# Substitutions in a nanobody designed against UPF0235 protein DRH90_22000

The target is the bacterial UPF0235 protein DRH90_22000, or possibly one domain of it. The site comprises a lysine- and arginine-rich helix, the C-terminal tail that follows it, a short strand and the end of another helix.

Target: MLKIDADKIGLKFNIYVQPRSSRNQVVGLHGDALKVKIKAPPVEGAANKMCIAVLAKALNVPKSAVEIVSGHSARTKRLLIQTARVDDTDKEIKRIKMAIRSLGSAQK

Starting nanobody: QVQLQESGGGLVQAGGSLRLSCAASGSSYIILLAGWYRQAPGKQREFVAISYEDETAYAGSVKGRFTISRDNAKNTVYLQMNSLEPEDTAVYYCNVILSRQSYWGQGTQVTVSA

Computed backbone of the complex, before any changes:
């Protein structure tokens, strides 16, 4: 089950990264993490940049709002989506939380 | 391939109403998350409304006036806009998450005259 921790600086959740894929995309869950495929090789800087770009696009946030807070060299990474600097922070948190949950949901 | 068809925009006088539609085609999956955003001339695109399952959220500037809804049988999301004000003038975009990917419509112009 996907776990999302929300507080006043933003939302935190885990991703599981599969590098060297043919496409950059969210593909569901791996345990309690969002599973993300990326084209980049398993080199920390390239993989991390591509994860940030994929999530920023999927969640409709600027790349600068997406931070890897742990797991920089691991397949399981913990992300922070920063919301502290946006107007109407409560609504933005709710919006982003809904988006993250939808990416982890079973397709219908 | 997934395509979004937006409709329902146009010119309306202040106090009037419009209903925007955004229909998804090209997929056997339904829309899981739907949102509406808008961009006025010279401004950044801003959040308007979002819907996921039984949950909705609205920007403070439109709460009580706008309602997001959906029809899963038609794979279509709607934005009912009531009590329109000149400040609501913008290009409105639908954004959906479908098949775990985010898609954007081309935008539809809404113009509210005084």
């Amino acid at each position: 089950m996907l776990k999302i921790d929300a507080d006043k600086i933003g939302l935190k959740f885990n991703i599981y990264v599969q590098p060297r894929s043919s496409r950059n995309q969210v593909v569901g869950l791996h345990g309690d993490a969002l599973k993300v495929k990326i084209k980049a090789p398993p080199v920390e800087g390239a993989a991390n940049k591509m994860c940030i770009a994929v999530l920023a696009k999927a969640l409709n946030v600027p790349k600068s709002a997406v931070e890897i807070v742990s797991g920089h060299s691991a397949r399981t990474k913990r992300l922070l989506i920063q919301t502290a600097r946006v107007d109407d922070t409560d609504k933005e948190i709710k919006r982003i939380k809904m988006a993250i949950r939808s990416l982890g949901s079973a397709q219908k | 391939q997934v395509q979004l068809q937006e409709s329902g925009g146009g010119l309306v006088q202040a106090g009037g109403s419009l209903r925007l539609s955004c229909a998804a085609s090209g997929s056997s999956y339904i829309i899981l998350l739907a949102g509406w955003y808008r961009q006025a001339p010279g401004k950044q695109r801003e959040f308007v409304a979002i819907s996921y399952e039984d949950e909705t959220a609205y920007a403070g500037s439109v709460k009580g006036r706008f309602t997001i809804s959906r029809d899963n049988a038609k794979n279509t999301v709607y934005l009912q806009m009531n009590s329109l004000e000149p400040e609501d003038t913008a290009v409105y975009y639908c954004n959906v998450i479908l098949s775990r990917q985010s898609y954007w419509g081309q935008g539809t112009q809404v113009t509210v005259s005084a």

All structures and binding changes described here are computed, not measured. Numbering is sequential along each chain rather than by an antibody scheme. Substitutions are always in the binder, and each variant is made from, and compared with, the best design so far, the incumbent.

## The edges of the site and CDR2

I30V/S102V alters binder Ile30, which packs against target Lys108 and shares a backbone hydrogen bond with it, and binder Ser102, which grazes target Lys57 and Ala58. With these substitutions, the incumbent is predicted to remain by far the better binder. The variant has no reliable placement, so contacts cannot explain the loss.

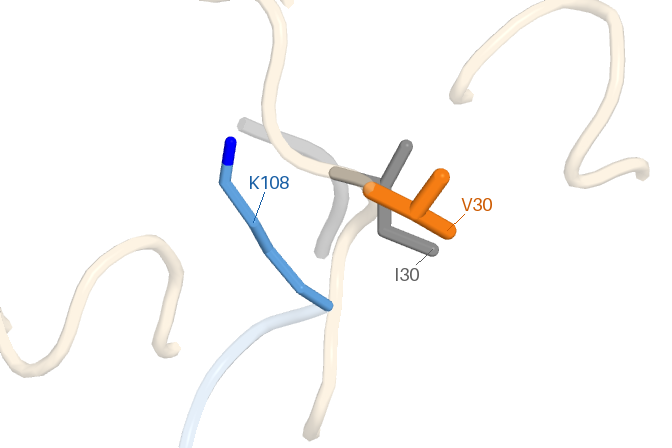
I30V beside target Lys108, with the old side chain gray, the new one orange and target residues blue. The close-ups each come from a single predicted structure, whose polar contacts are dashed; the text goes by what most predictions agree on, which may be fewer bonds.

I50D/Y52Q replaces binder Ile50, which lies against target Arg95 and Met98, and Tyr52, which covers target Met98, Arg101 and Ser102 and hydrogen-bonds to Ser105. Following this change, predicted binding is much weaker. No dependable complex emerges; polar groups probably make a poor cover for the methionine.

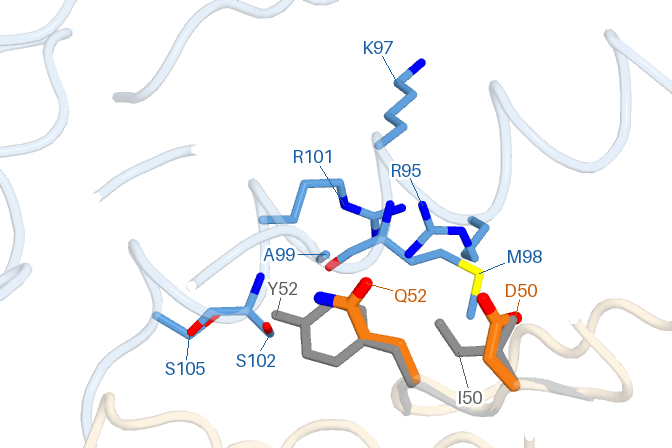
I50D/Y52Q laid onto the earlier pose, near target Arg95, Met98, Arg101 and Ser102.

Y58N/S102A changes binder Tyr58, at the fringe of target Lys91, and the lightly engaged binder Ser102. In the prediction, this variant looks like a worse binder than the incumbent. Asn58 still only skims the lysine, Ala102 makes no lasting contact, and binder Ile30 releases target Lys108, which may contribute to the decline.

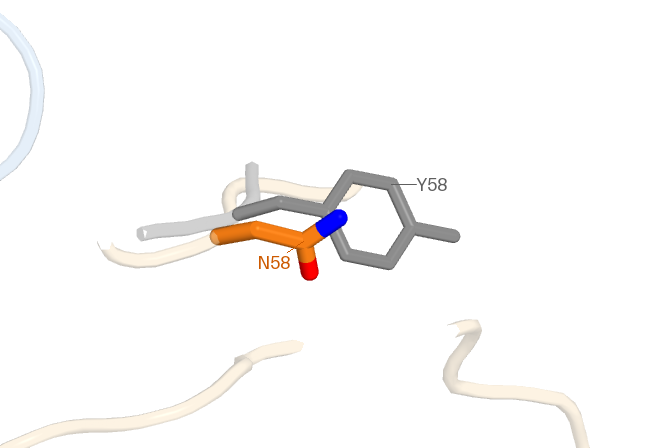
Y58N, with no target residue close enough to be drawn.

L32M/Y58D exchanges binder Leu32, which rests on target Lys108, and the peripheral binder Tyr58. The binder ends up with better predicted binding, and this variant becomes the incumbent. Met32 keeps the packing, while Asp58 forms a salt bridge and a backbone hydrogen bond with target Lys91. Charge pairing is a plausible cause, although neither substitution is tested alone.

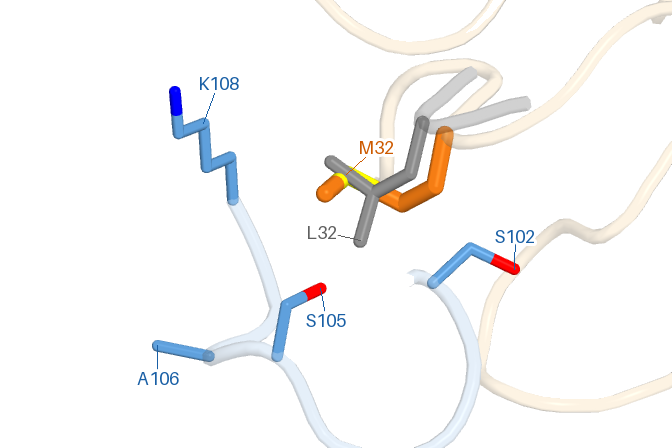
L32M near target Ser102, Ser105, Ala106 and Lys108.

## The helix face and its flanks

L33W/D58Q/R100Q replaces binder Leu33, seated on target Met98, Ala99 and Ser102; binder Asp58, paired with target Lys91; and binder Arg100, which lies along target Val26 to Gly28 and hydrogen-bonds to the backbone of Leu103 and Ser105. The predicted effect on binding is strongly detrimental. The nanobody docks differently, with Trp33 bonding to the backbone of target Ala58, Gln58 to that of Gln107, and Gln100 brushing Asn60 and Pro62. Disturbing these anchors together probably undoes the original arrangement.

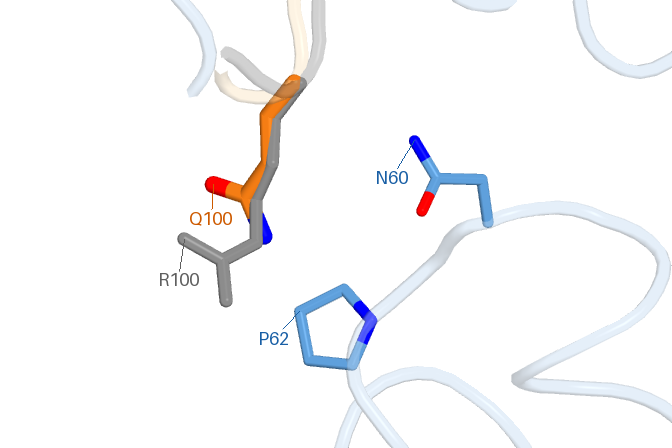
R100Q near target Asn60 and Pro62, with the old binder laid onto the new pose.

M32V/D58Y alters binder Met32, against target Lys108, and the Asp58 that bridges to target Lys91. If it is adopted, the incumbent is expected to remain the better binder. Val32 packs on target Ser102 instead, and Tyr58 scarcely reaches the lysine. A new salt bridge from binder Glu53 to target Arg101 apparently does not compensate.

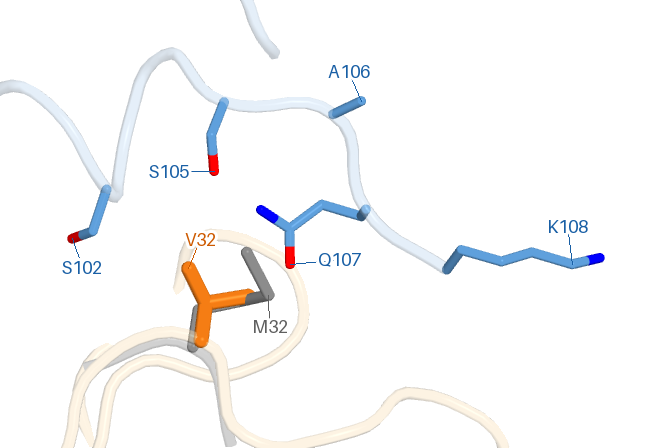
M32V near target Ser102 and the tail from Ser105 to Lys108.

L33A/S99I changes binder Leu33, on the target helix, and binder Ser99, hydrogen-bonded to target Gln107. The resulting nanobody is predicted to bind far more weakly. Its position is uncertain, but alanine would leave a gap over the helix and isoleucine cannot make the serine's side-chain bond.

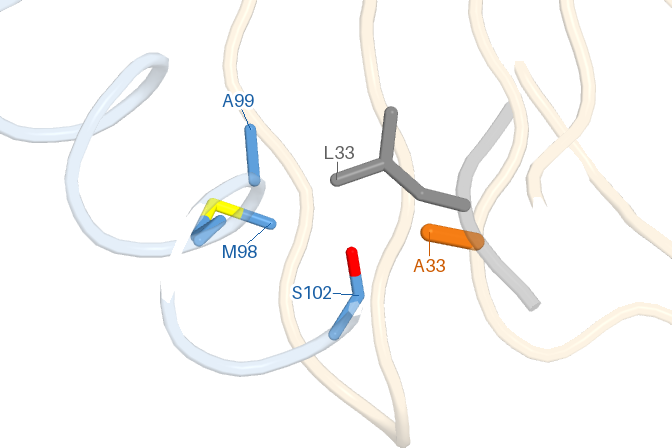
L33A opposite target Met98, Ala99 and Ser102.

Y29H/Y52H replaces binder Tyr29, against target Gln107 and Lys108, and binder Tyr52, over target Met98, Arg101 and Ser102. As modelled, the variant looks neither better nor worse than the incumbent, which is retained. His29 hydrogen-bonds to the backbone of target Lys108, while His52 packs on target Arg101 and Ser102 and bonds to Ser105. These polar contacts may offset the lost packing.

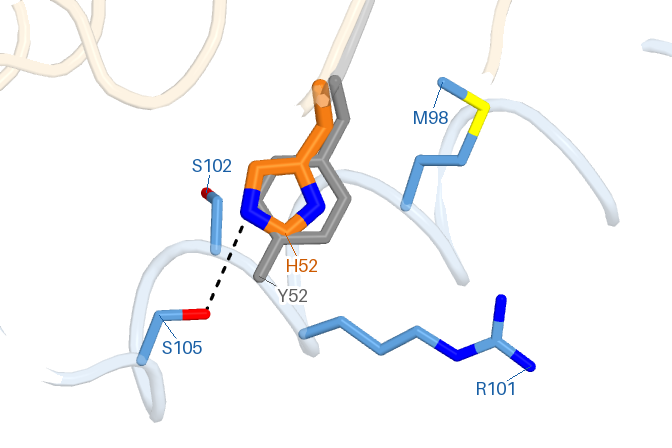
Y52H near target Met98, Arg101, Ser102 and Ser105.

Y52W/E55S alters the same binder Tyr52 and binder Glu55, which contacts target Lys94 and Met98 and forms a salt bridge with Arg101. Here the binder ends up with much worse predicted binding. No convincing pose is found; the larger ring, the missing charge or both could be responsible.

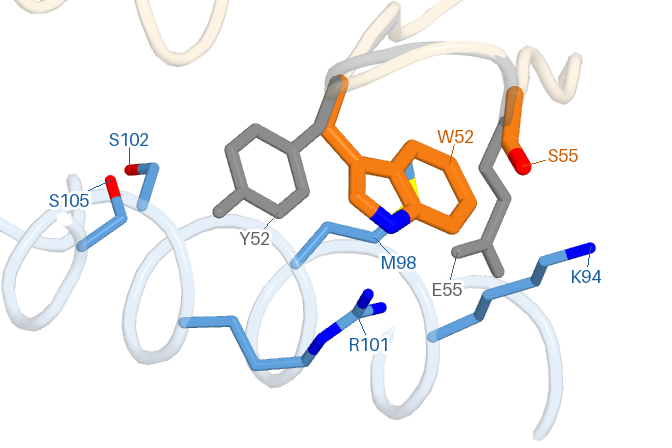
Y52W/E55S laid onto the earlier pose, near target Lys94, Met98 and Arg101.

A57V/R100H changes binder Ala57, against target Lys94, and binder Arg100, between the target's strand and tail. The computed effect on binding is favorable, and both substitutions are carried forward. Val57 extends its packing to target Lys91 and Met98. His100 preserves the strand contacts and backbone hydrogen bonds and packs against target Ser105 and Ala106, while the backbone bond of binder Ile30 shifts to target Gln107. A closer fit at either position could explain the gain.

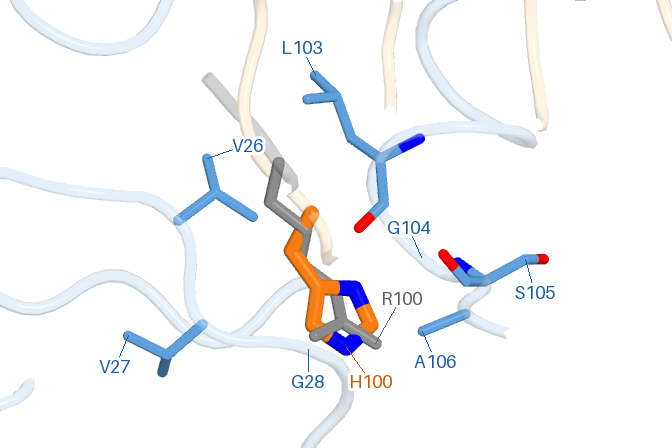
R100H between target Val26 to Gly28 and Leu103 to Ala106.

L33I/I50Y replaces binder Leu33 and Ile50, both of which contact target Met98. With this pair, the incumbent is predicted to stay far ahead. The variant cannot be placed with confidence; isoleucine's branching or tyrosine's bulk may fit the helix poorly.

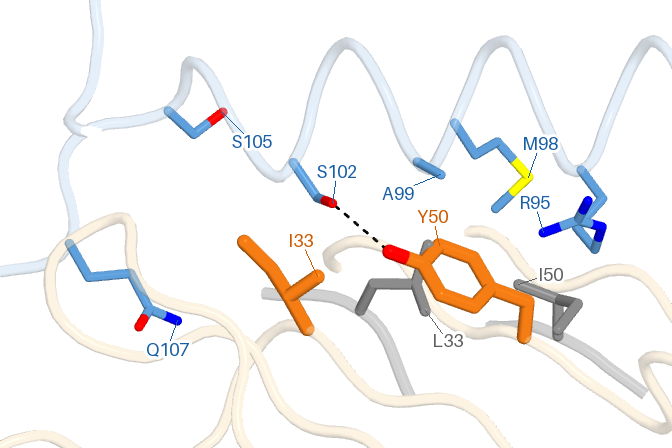
L33I/I50Y near target Arg95, Met98, Ala99 and Ser102.

## The tail and the surrounding contacts

I30R/I97K/H100Q alters binder Ile30, on target Gln107 and Lys108; binder Ile97, on target Ala99, Ser102 and Leu103; and binder His100, between strand and tail. Following these substitutions, predicted binding is weaker. Arg30 keeps only a bond to target Gln107, and Lys97 gives up target Ala99 while bonding to the Ser102 backbone. Gln100 retains only target Val27, suggesting that it fills this space less well than histidine or arginine.

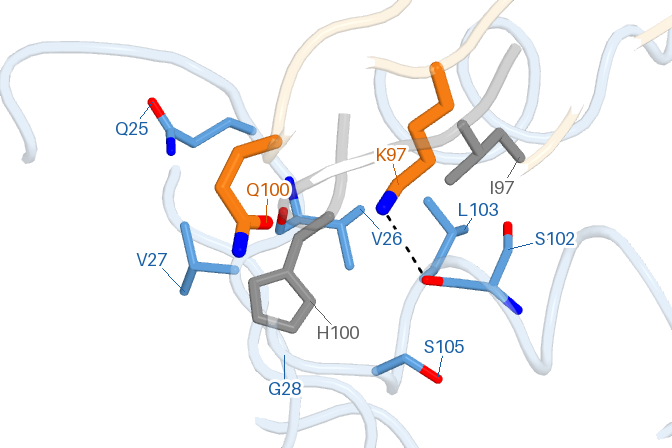
I97K/H100Q near target Val26 to Gly28, Ser102 and Leu103.

E55Q/A59V changes binder Glu55, now only grazing target Met98, and binder Ala59, at the edge of target Asp88 and Lys91. The variant looks like a much worse binder in the prediction. Gln55 packs on the methionine, Val59 remains marginal, and binder Tyr29 and Ile30 lose tail contacts. The local changes do not explain so large a drop.

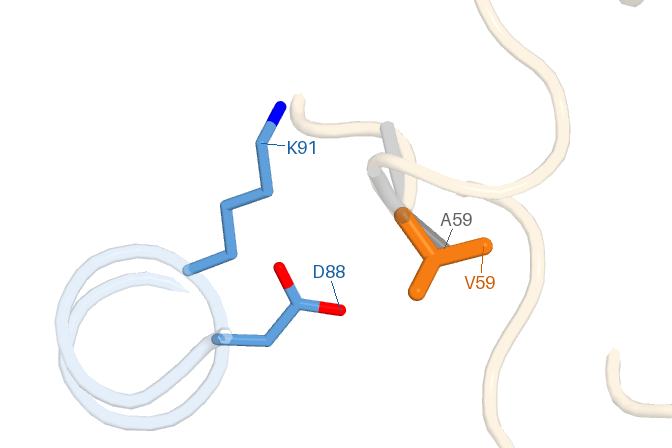
A59V near target Asp88 and Lys91.

S28K/E55N replaces binder Ser28 and Glu55, in slight contact with target Lys108 and Met98, respectively. The binder is expected to end up binding worse. Both new residues stay peripheral, and the backbone bond of binder Ile30 returns to target Lys108. Making the binder more positive may be unfavorable against this basic surface.

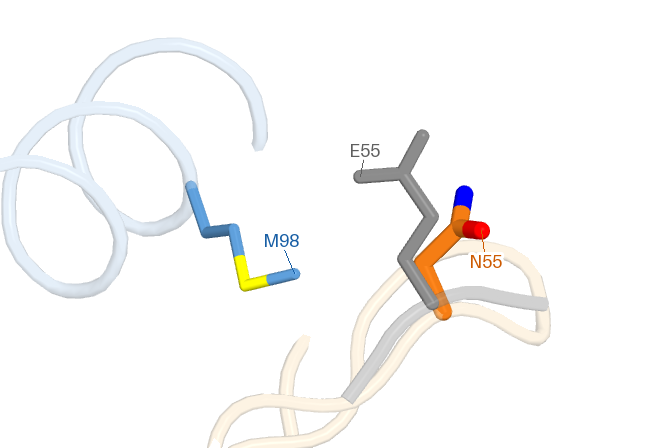
E55N beside target Met98.

S28W/Y29L alters binder Ser28 and its neighbor Tyr29, which packs against target Ala106 and Lys108. The modelled effect on binding is detrimental. Trp28 finds no stable partner, Leu29 moves to target Gln107, and binder Ile30 loses its packing on the tail, a likely source of the decline.

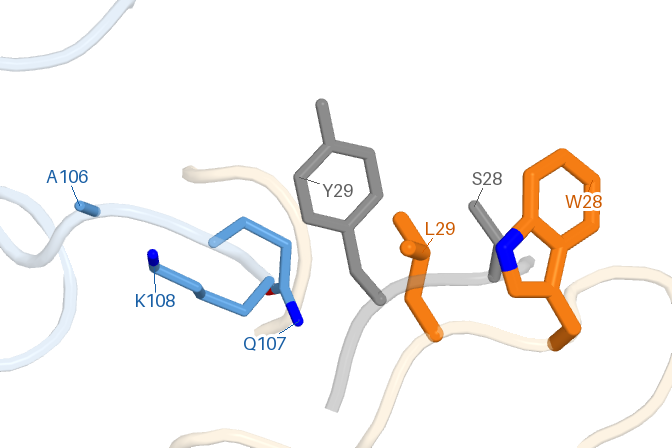
S28W/Y29L near target Ala106, Gln107 and Lys108.

M32S/I50A/S102N changes binder Met32, on target Ser102, Ser105 and Ala106; binder Ile50, on target Arg95 and Met98; and binder Ser102, just reaching target Ala58. With these substitutions the incumbent is predicted to be outperformed, and the variant replaces it. Ser32 hydrogen-bonds to target Ser102 and Ser105, and Asn102 to target Asn60 and the Ala58 backbone. Ala50 hardly meets the helix, so the new polar contacts probably outweigh the lost packing, though their shares are unresolved.

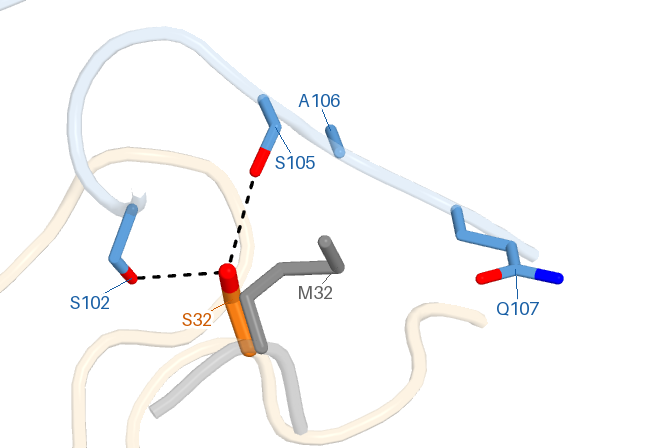
M32S near target Ser102, Ser105, Ala106 and Gln107.

Y52S/N102H replaces binder Tyr52, over target Met98, Arg101 and Ser102, and binder Asn102, bonded to target Ala58 and Asn60. Following this change, computed binding is far weaker. Ser52 makes only glancing contact, and His102 holds target Ala58 but loses the bond to Asn60. Either loss could matter.

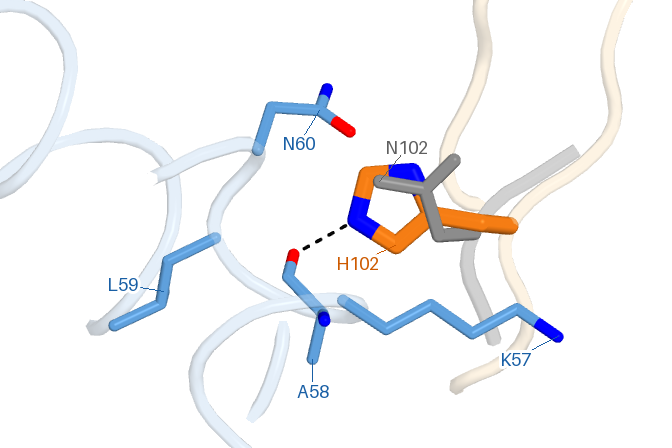
N102H near target Lys57 to Asn60.

## The interface as a whole

The best design carries L32S/I50A/A57V/Y58D/R100H/S102N. It is predicted to bind far better than the starting nanobody, with a confidently modelled interface.

Final nanobody: QVQLQESGGGLVQAGGSLRLSCAASGSSYIISLAGWYRQAPGKQREFVAASYEDETVDAGSVKGRFTISRDNAKNTVYLQMNSLEPEDTAVYYCNVILSHQNYWGQGTQVTVSA

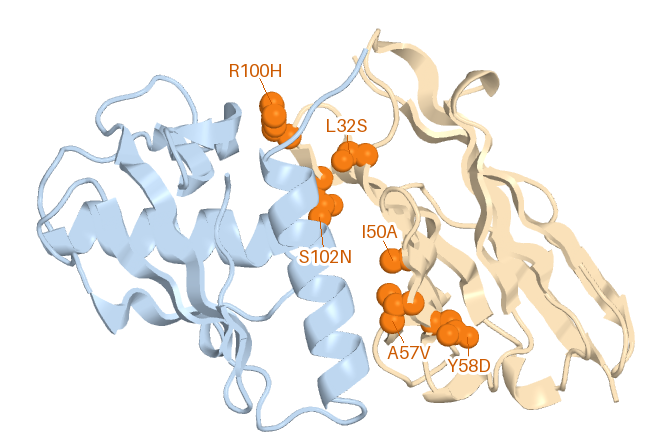
The final complex, with the target pale blue, the binder pale orange and side chains that differ from the start as orange spheres.

Because substitutions are always combined, preferences at single positions remain inferences. The predictions favor a nonpolar cover for the target helix around Met98 and Ala99, supplied by binder Leu33, Val57 and Ile97, with a tyrosine or histidine ring at position 52. They also favor acidic binder residues at 55 and 58, facing target Arg101 and Lys91.

At the edges, they favor binder Tyr29 and Ile30 along the tail, Ser32 bonding to the target's serines, and histidine at 100 between strand and tail. Binder Asn102 joins the framework residues Tyr37 and Trp104 around target Asn60.

The changes to avoid, on these predictions, are replacing binder Leu33, removing either acidic side chain, putting glutamine at 100, and putting a non-aromatic residue or tryptophan at 52. Binder position 50 accepts alanine, whereas variants with aspartate or tyrosine there are predicted to bind much worse.